The target is the regulatory protein RecX from Cyanobacteriota, possibly a single domain of it: MTCSDYFYRLLARRDYSAYELSQKAKEKGFEPNEIAEALEELQSQDYQSDTRFVESMITSYQGKYGKAVIKRKCREKGISADVFEQIWESQTEGEETGELDALKAKVMRKYKIDNFQIRDPKIKAKIWSYLQYRGFNPSEILSQWQQEEDEAVE

The starting design is a 65-residue minibinder: GPDDPNNPYSPYSPENIRRRARILLEYLRRFYPDRPITTERFRRFVRQYGARALQDDDLIRDFLQ

A model of the two together, with the target as the first chain:
């Protein structure tokens, strides 16, 4: 099995960054020259693309994690900050607020709340930390959910 | 959402499925050179199973039979 054969199998299942493919090939014992040639082959055919890898990362994690965490996950896979920012801006331009509905429902279920008029400061602090560690801005997100709740009360 | 095939950034979008199908076909022809895999038969397999055709090793094994 050549390094190219190995990369074809991986890329058929999902997108990978060039860096991640290189790391996997090294773990398999492929030599650096063979890895470089295989990457060039897959890139020349547009079968490997760091751009598509970043797009897939944003799509998979959006609504679950905020930008800061997704950016860090991409950096761990060899994606520069400039490349990430360019793709993020392009992919999220004009995005609707409704994309956070799944996150909102998960928070309500996890912390057993029916609304965001949270009286228990301990629960409010837990929700704040939950959102912050996932890369969201808790002040903005909670304010938005409270506003949506106020508009729906009738 | 990420599973919506109408989302162009979805891993299940038609463009992404077509690209991965081409990648898989090239892999299968390289790894199983003794098997006459026609493009038509392979495309029918992908149409029938969608994304599962690209990820389910049992389905791929049955296709190669």

The site is largely helical. The binder's first helix lies across the target's Tyr8, Leu11, Ala12 and Tyr47, a patch bordered by acidic Asp5 and Glu41 and basic Arg9, Arg13 and Arg52. A binder loop reaches the target's Glu55, Thr59 and Gln91. All structures and binding effects here are computed and would need experiments to confirm them.

Q: The binder's Arg19, in the first helix, rests against the target's Arg52 despite their like charges. How does arginine 19 to glutamate change affinity?

A: It is predicted to lower it sharply, and no reliable binding arrangement emerges. An acid might seem a better partner for Arg52, but the target's Asp15 and Asp46 are also nearby and may repel it.

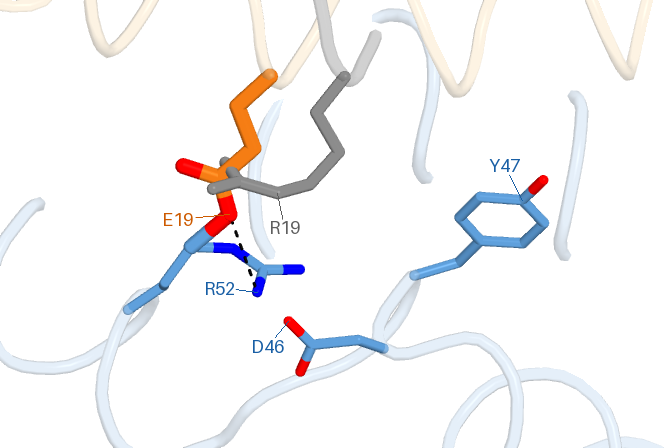
Arginine 19 to glutamate near the target's Asp46, Tyr47 and Arg52, with the old side chain gray, the new one orange and target residues blue. These views use one predicted model apiece and draw its polar contacts as dashes; the text follows the consensus of the predictions, so the two can differ.

Q: Next along the helix, Arg20 lies against the target's Ala12 and Arg13. How does the arginine 20 to asparagine candidate bind compared with the running best?

A: It is expected to bind more weakly. Asn20 keeps Ala12 but no longer reaches Arg13, which the binder's Gln55 now leans on, and the binder's Pro2 leaves the target's Thr59. Asparagine is probably too short to cover the same surface.

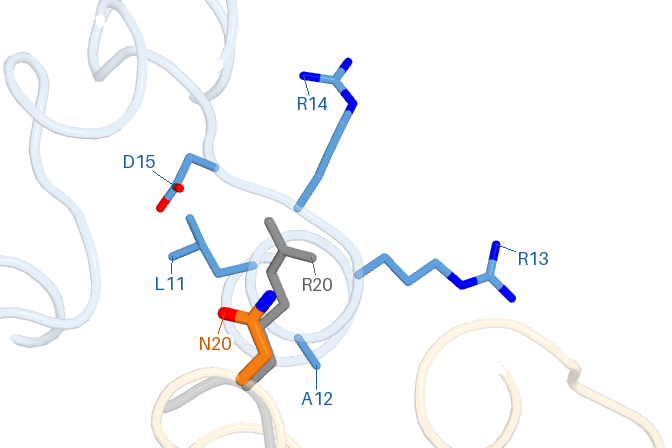
Arginine 20 to asparagine beside the target's Ala12 and Arg13.

Q: The binder's Tyr27, further along that helix, sits against the target's Asp5, Tyr8 and Arg9. Is tyrosine 27 to aspartate positive, negative or null for affinity?

A: Strongly negative, by prediction, with no dependable model of the complex. The substitution removes a broad ring and puts a negative charge near the target's Asp5, and either could be costly.

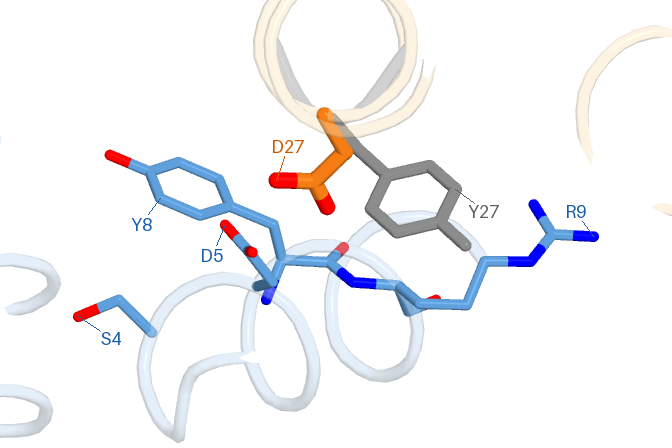
Tyrosine 27 to aspartate, laid onto the earlier design's pose, with the target's Asp5, Tyr8 and Arg9.

Q: Glu26, also in the binder's first helix, touches the target's Tyr8. Is binding lower or higher after glutamate 26 to leucine?

A: Lower, as modelled. Leu26 contacts the target's Tyr47 instead. The binder's Arg20 gains a hydrogen bond to the backbone of the target's Ala12, but its Arg30 loses both the target's Tyr8 and a salt bridge to Glu41. Glu26 may help hold Arg30 in position from one helical turn away.

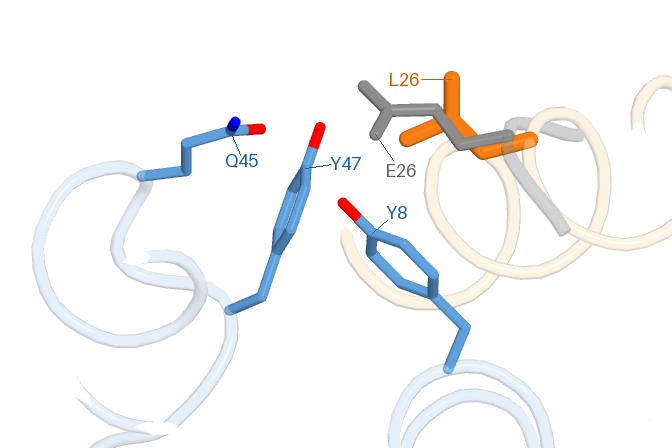
Glutamate 26 to leucine near the target's Tyr8, Gln45 and Tyr47.

Q: What does arginine 20 to leucine do to affinity, at the binder position that meets the target's Ala12 and Arg13?

A: The computed affinity falls steeply, and the binder cannot be placed with confidence. Leucine is nonpolar enough for Ala12, but this spot, where a target helix ends, seems to need both length and a polar tip. Asparagine offers only the polarity, and leucine neither.

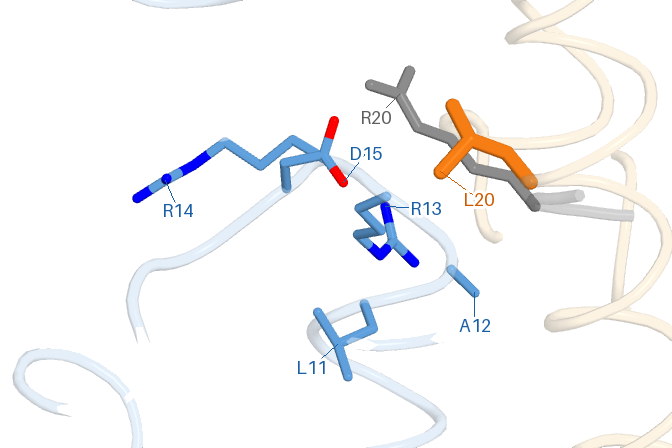
Arginine 20 to leucine beside the target's Leu11 through Asp15.

Q: How does a candidate with glutamate 26 to phenylalanine, at the binder's contact with the target's Tyr8, compare with the running best?

A: Its predicted binding is weaker. Phe26 still touches Tyr8, but the binder's Arg30 no longer does. As with leucine, a nonpolar replacement appears to unsettle this neighbor without making up for the loss.

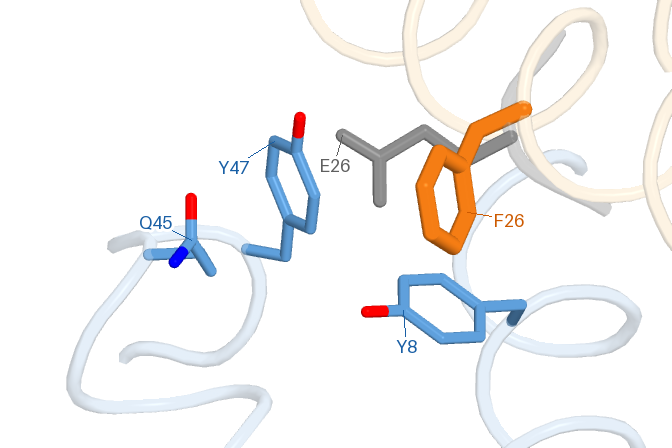
Glutamate 26 to phenylalanine near the target's Tyr8, Gln45 and Tyr47.

Q: Ser10, in a binder loop, only grazes the target's Thr59. Would you rate serine 10 to asparagine positive, negative or null?

A: Negative, according to the prediction. Asn10 is just as marginal a contact, while the binder's Pro11 takes over from Pro2 against Thr59. The loop may shift, though the contacts do not clearly explain the decline.

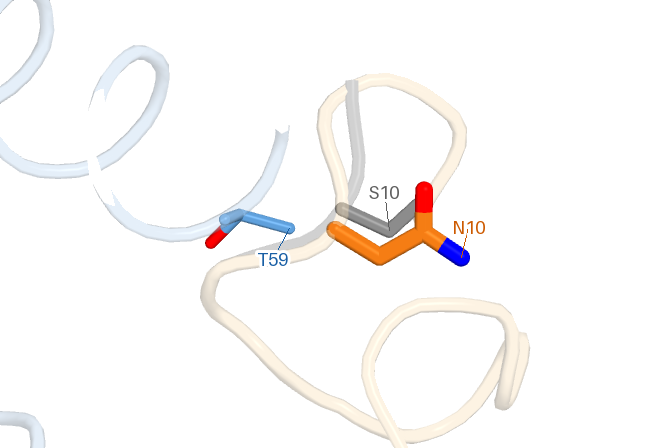
Serine 10 to asparagine near the target's Thr59.

Q: Gln55, in the binder's third helix, brushes the target's Arg13. Does glutamine 55 to phenylalanine leave binding lower or higher?

A: Neither; the computed binding is essentially the same. Phe55 finds no lasting partner. The binder's Arg19 gains a salt bridge to the target's Asp46, and its Arg20 bonds to the target backbone at Leu11 and Arg14, but its Asp57 loses a salt bridge to Arg13. These changes may cancel out, and the starting design remains the running best.

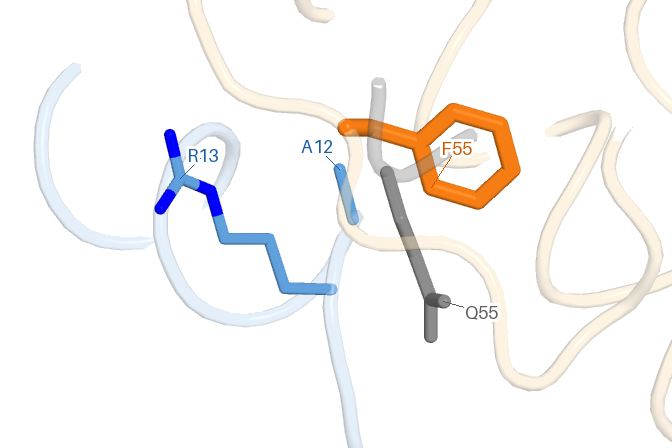
Glutamine 55 to phenylalanine near the target's Ala12 and Arg13.

Q: The binder's Glu26 lies against the target's Tyr8. How does reversing its charge, glutamate 26 to arginine, change affinity?

A: It is predicted to lower it greatly. Arg26 keeps touching the target's Tyr8, forms hydrogen bonds to Tyr8 and Gln45, and makes a salt bridge with Glu41, so its own contacts do not explain the result. However, the binder's Arg30 loses Tyr8, as with both other replacements here. Two neighboring arginines may also repel each other and compete for Glu41.

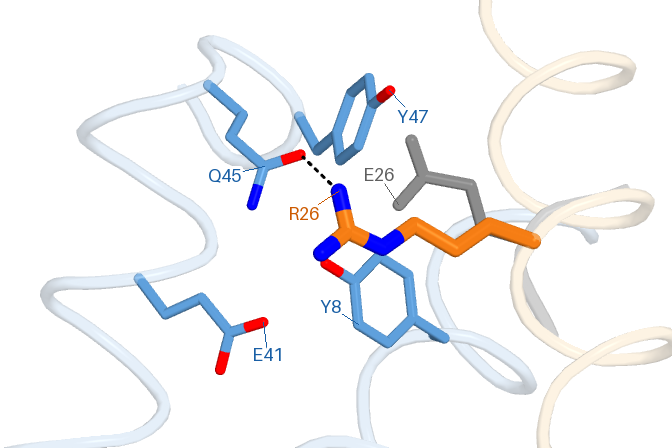
Glutamate 26 to arginine among the target's Tyr8, Glu41, Gln45 and Tyr47.

Q: Tyrosine 27 to phenylalanine removes a hydroxyl from the binder ring that covers the target's Asp5, Tyr8 and Arg9. How does this candidate bind relative to the running best?

A: It is expected to bind more tightly. Phe27 keeps all three contacts and adds the target's Met1. A wholly nonpolar ring probably suits the methionine side chain and avoids the cost of taking a hydroxyl out of water. This candidate becomes the running best, and Phe27 is carried forward.

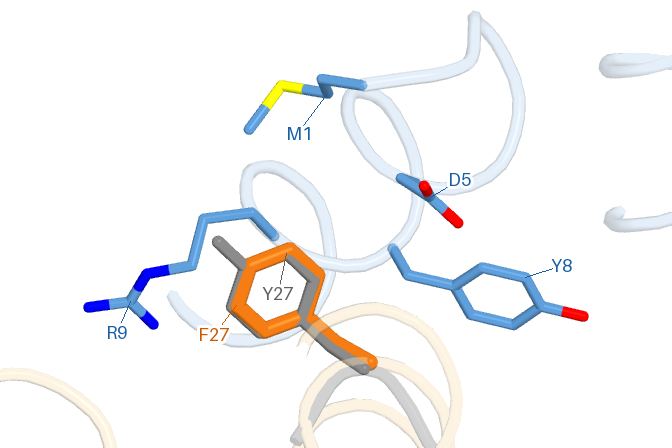
Tyrosine 27 to phenylalanine against the target's Met1, Asp5, Tyr8 and Arg9.

Q: Arg30, in the binder's first helix, forms salt bridges with the target's Asp5 and Glu41 and rests on Tyr8. Is arginine 30 to tryptophan positive, negative or null?

A: Heavily negative in the prediction, which yields no trustworthy bound arrangement. Tryptophan could lie against a tyrosine, but it has no charge to offer the two acids, and its rigid bulk may fit poorly between them.

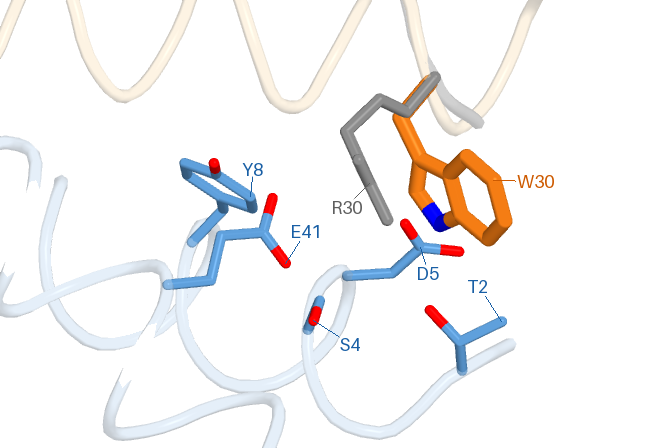
Arginine 30 to tryptophan, laid onto the earlier design's pose, with the target's Asp5, Tyr8 and Glu41.

Q: Is binding lower or higher after serine 10 to tyrosine, where the binder's loop skims the target's Thr59?

A: It is computed to be lower. Tyr10 makes no consistent contact with the target, and the binder's Gln55 loses the hydrogen bond it makes to the backbone of the target's Arg13 in the running best. Since asparagine also fares worse, the loop may need a small residue to keep its shape.

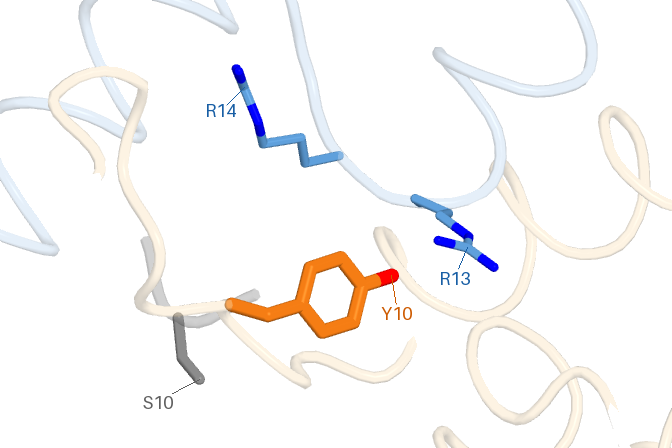
Serine 10 to tyrosine, with the old binder laid onto the new pose and the target's Arg13 and Arg14 drawn.

Q: The binder's Phe27 spans the target's Met1, Asp5, Tyr8 and Arg9. What does phenylalanine 27 to leucine do to affinity?

A: The prediction is that it lowers it. Leu27 keeps only Tyr8 and Arg9, though the binder's Phe31 picks up Asp5. The binder's Arg20 loses the target's Ala12, and its Gln55 now bonds to the target's Arg13 through its own backbone. Being nonpolar is apparently not enough: the breadth of a ring seems to matter.

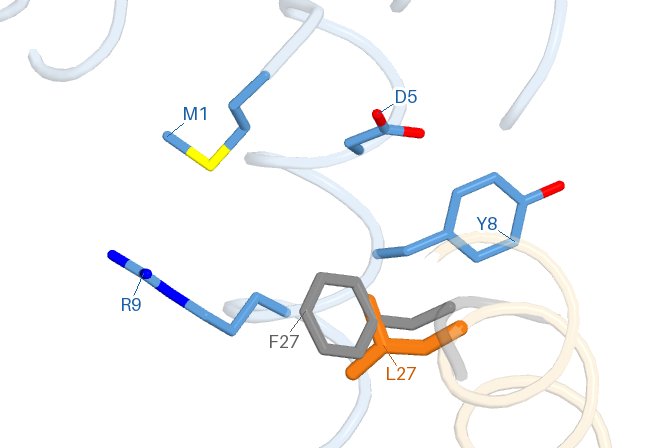
Phenylalanine 27 to leucine against the target's Met1, Asp5, Tyr8 and Arg9.

Q: With Phe27 in place, the binder's Arg19 forms a salt bridge with the target's Asp15 and touches Tyr47 and Arg52. How does arginine 19 to glutamate compare with the running best in this setting?

A: Modelled binding is again far weaker, with no convincing placement. Glutamate would turn the attraction to Asp15 into repulsion, which likely outweighs any benefit near Arg52.

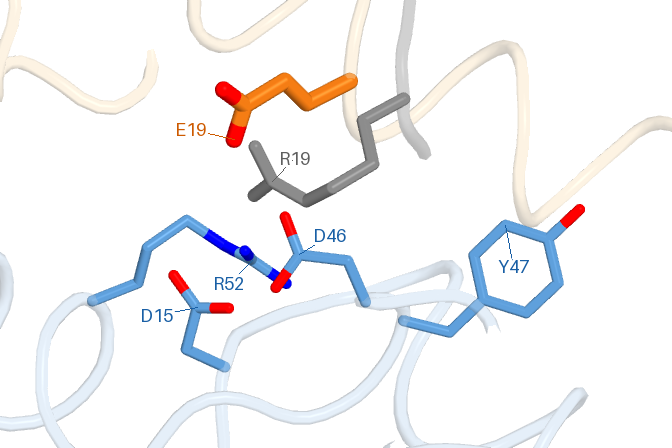
Arginine 19 to glutamate among the target's Asp15, Asp46, Tyr47 and Arg52.

Q: The binder's loop residue Tyr9 lies against the target's Glu55 and Gln91. Is tyrosine 9 to phenylalanine positive, negative or null?

A: Null, as far as the prediction can tell. Phe9 keeps both contacts, suggesting that the ring does the work and the hydroxyl matters little. The binder's Gln55 loses its bond to the backbone of the target's Arg13 at no evident cost. The running best keeps Tyr9.

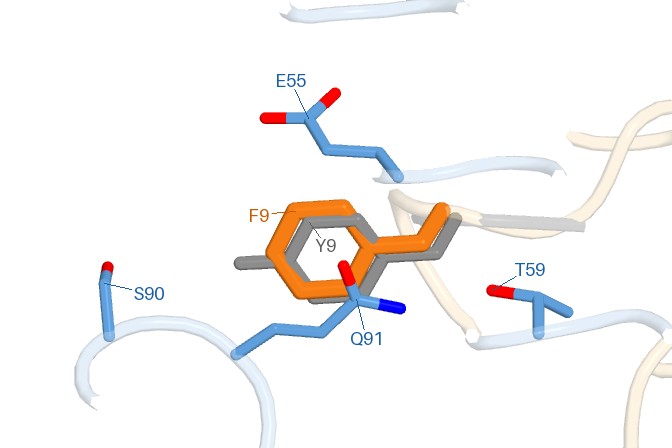
Tyrosine 9 to phenylalanine near the target's Glu55, Thr59, Ser90 and Gln91.

Q: The binder's Arg19 pairs with the target's Asp15 and lies along Tyr47 and Arg52. Is binding lower or higher after arginine 19 to proline?

A: Much lower, by prediction, and the complex cannot be modelled reliably. Like glutamate, proline gives up the positive charge and the reach. It also lacks a backbone NH and may distort the helix that carries most of the interface.

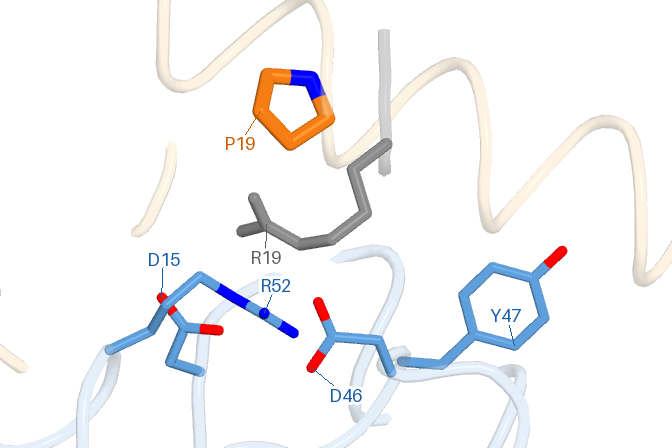
Arginine 19 to proline among the target's Asp15, Asp46, Tyr47 and Arg52.

Q: The binder's Gln55 forms a hydrogen bond to the backbone of the target's Arg13. How does glutamine 55 to glutamate change affinity?

A: It is predicted to raise it. The binder's Glu55 bonds to Arg13 through its own backbone, with no salt bridge, so direct contacts leave the gain largely unexplained. A negative charge may simply be welcome near the target's Arg9, Arg13 and Arg14, which would fit the lack of any gain from uncharged phenylalanine. This substitution is kept.

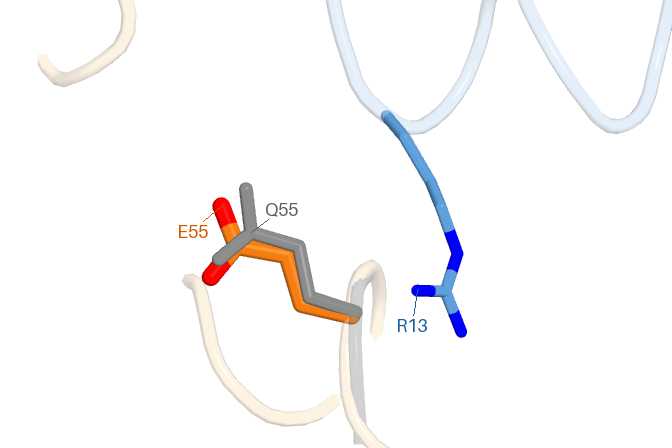
Glutamine 55 to glutamate beside the target's Arg13.

The best design overall combines tyrosine 27 to phenylalanine with glutamine 55 to glutamate. It has a confidently modelled interface and is predicted to bind far better than the starting design.

Its sequence is: GPDDPNNPYSPYSPENIRRRARILLEFLRRFYPDRPITTERFRRFVRQYGARALEDDDLIRDFLQ

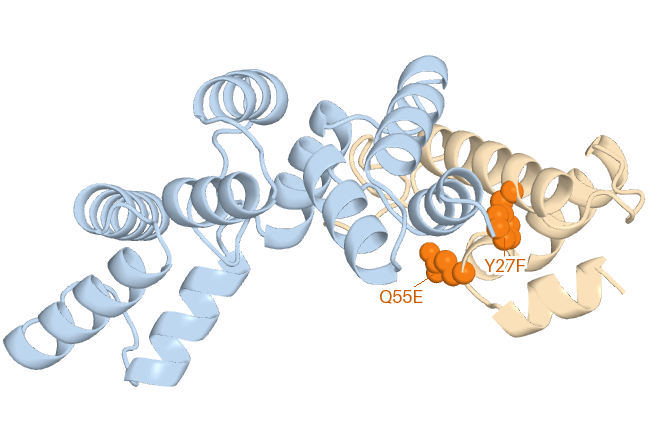
The whole final complex, with the target pale blue, the binder pale orange and the side chains that differ from the start as orange spheres.

For this target, the predictions favor a helix with a nonpolar center and arginines on either side. Binder position 27 does best with a plain aromatic ring over the target's Met1, Asp5, Tyr8 and Arg9. The binder's Ile23 and Leu24 cover the patch around the target's Ala12, though neither is varied here. Position 19 favors arginine for the target's Asp15, position 30 arginine for Asp5 and Glu41, and position 20 a long, polar side chain that reaches the backbone of Ala12 and Arg13. Glutamate is preferred at 26, perhaps to steady the binder's Arg30.

Outside that helix, the predictions favor acids facing the target's basic edge: glutamate at 55, alongside the unvaried Asp57, which pairs with the target's Arg9 and Arg13. The binder's loop accepts either tyrosine or phenylalanine at 9 and prefers small serine at 10. The computed results argue against glutamate or proline at 19, shorter side chains at 20, nonpolar or positive ones at 26, losing the ring at 27, and trading the charge at 30 for bulk.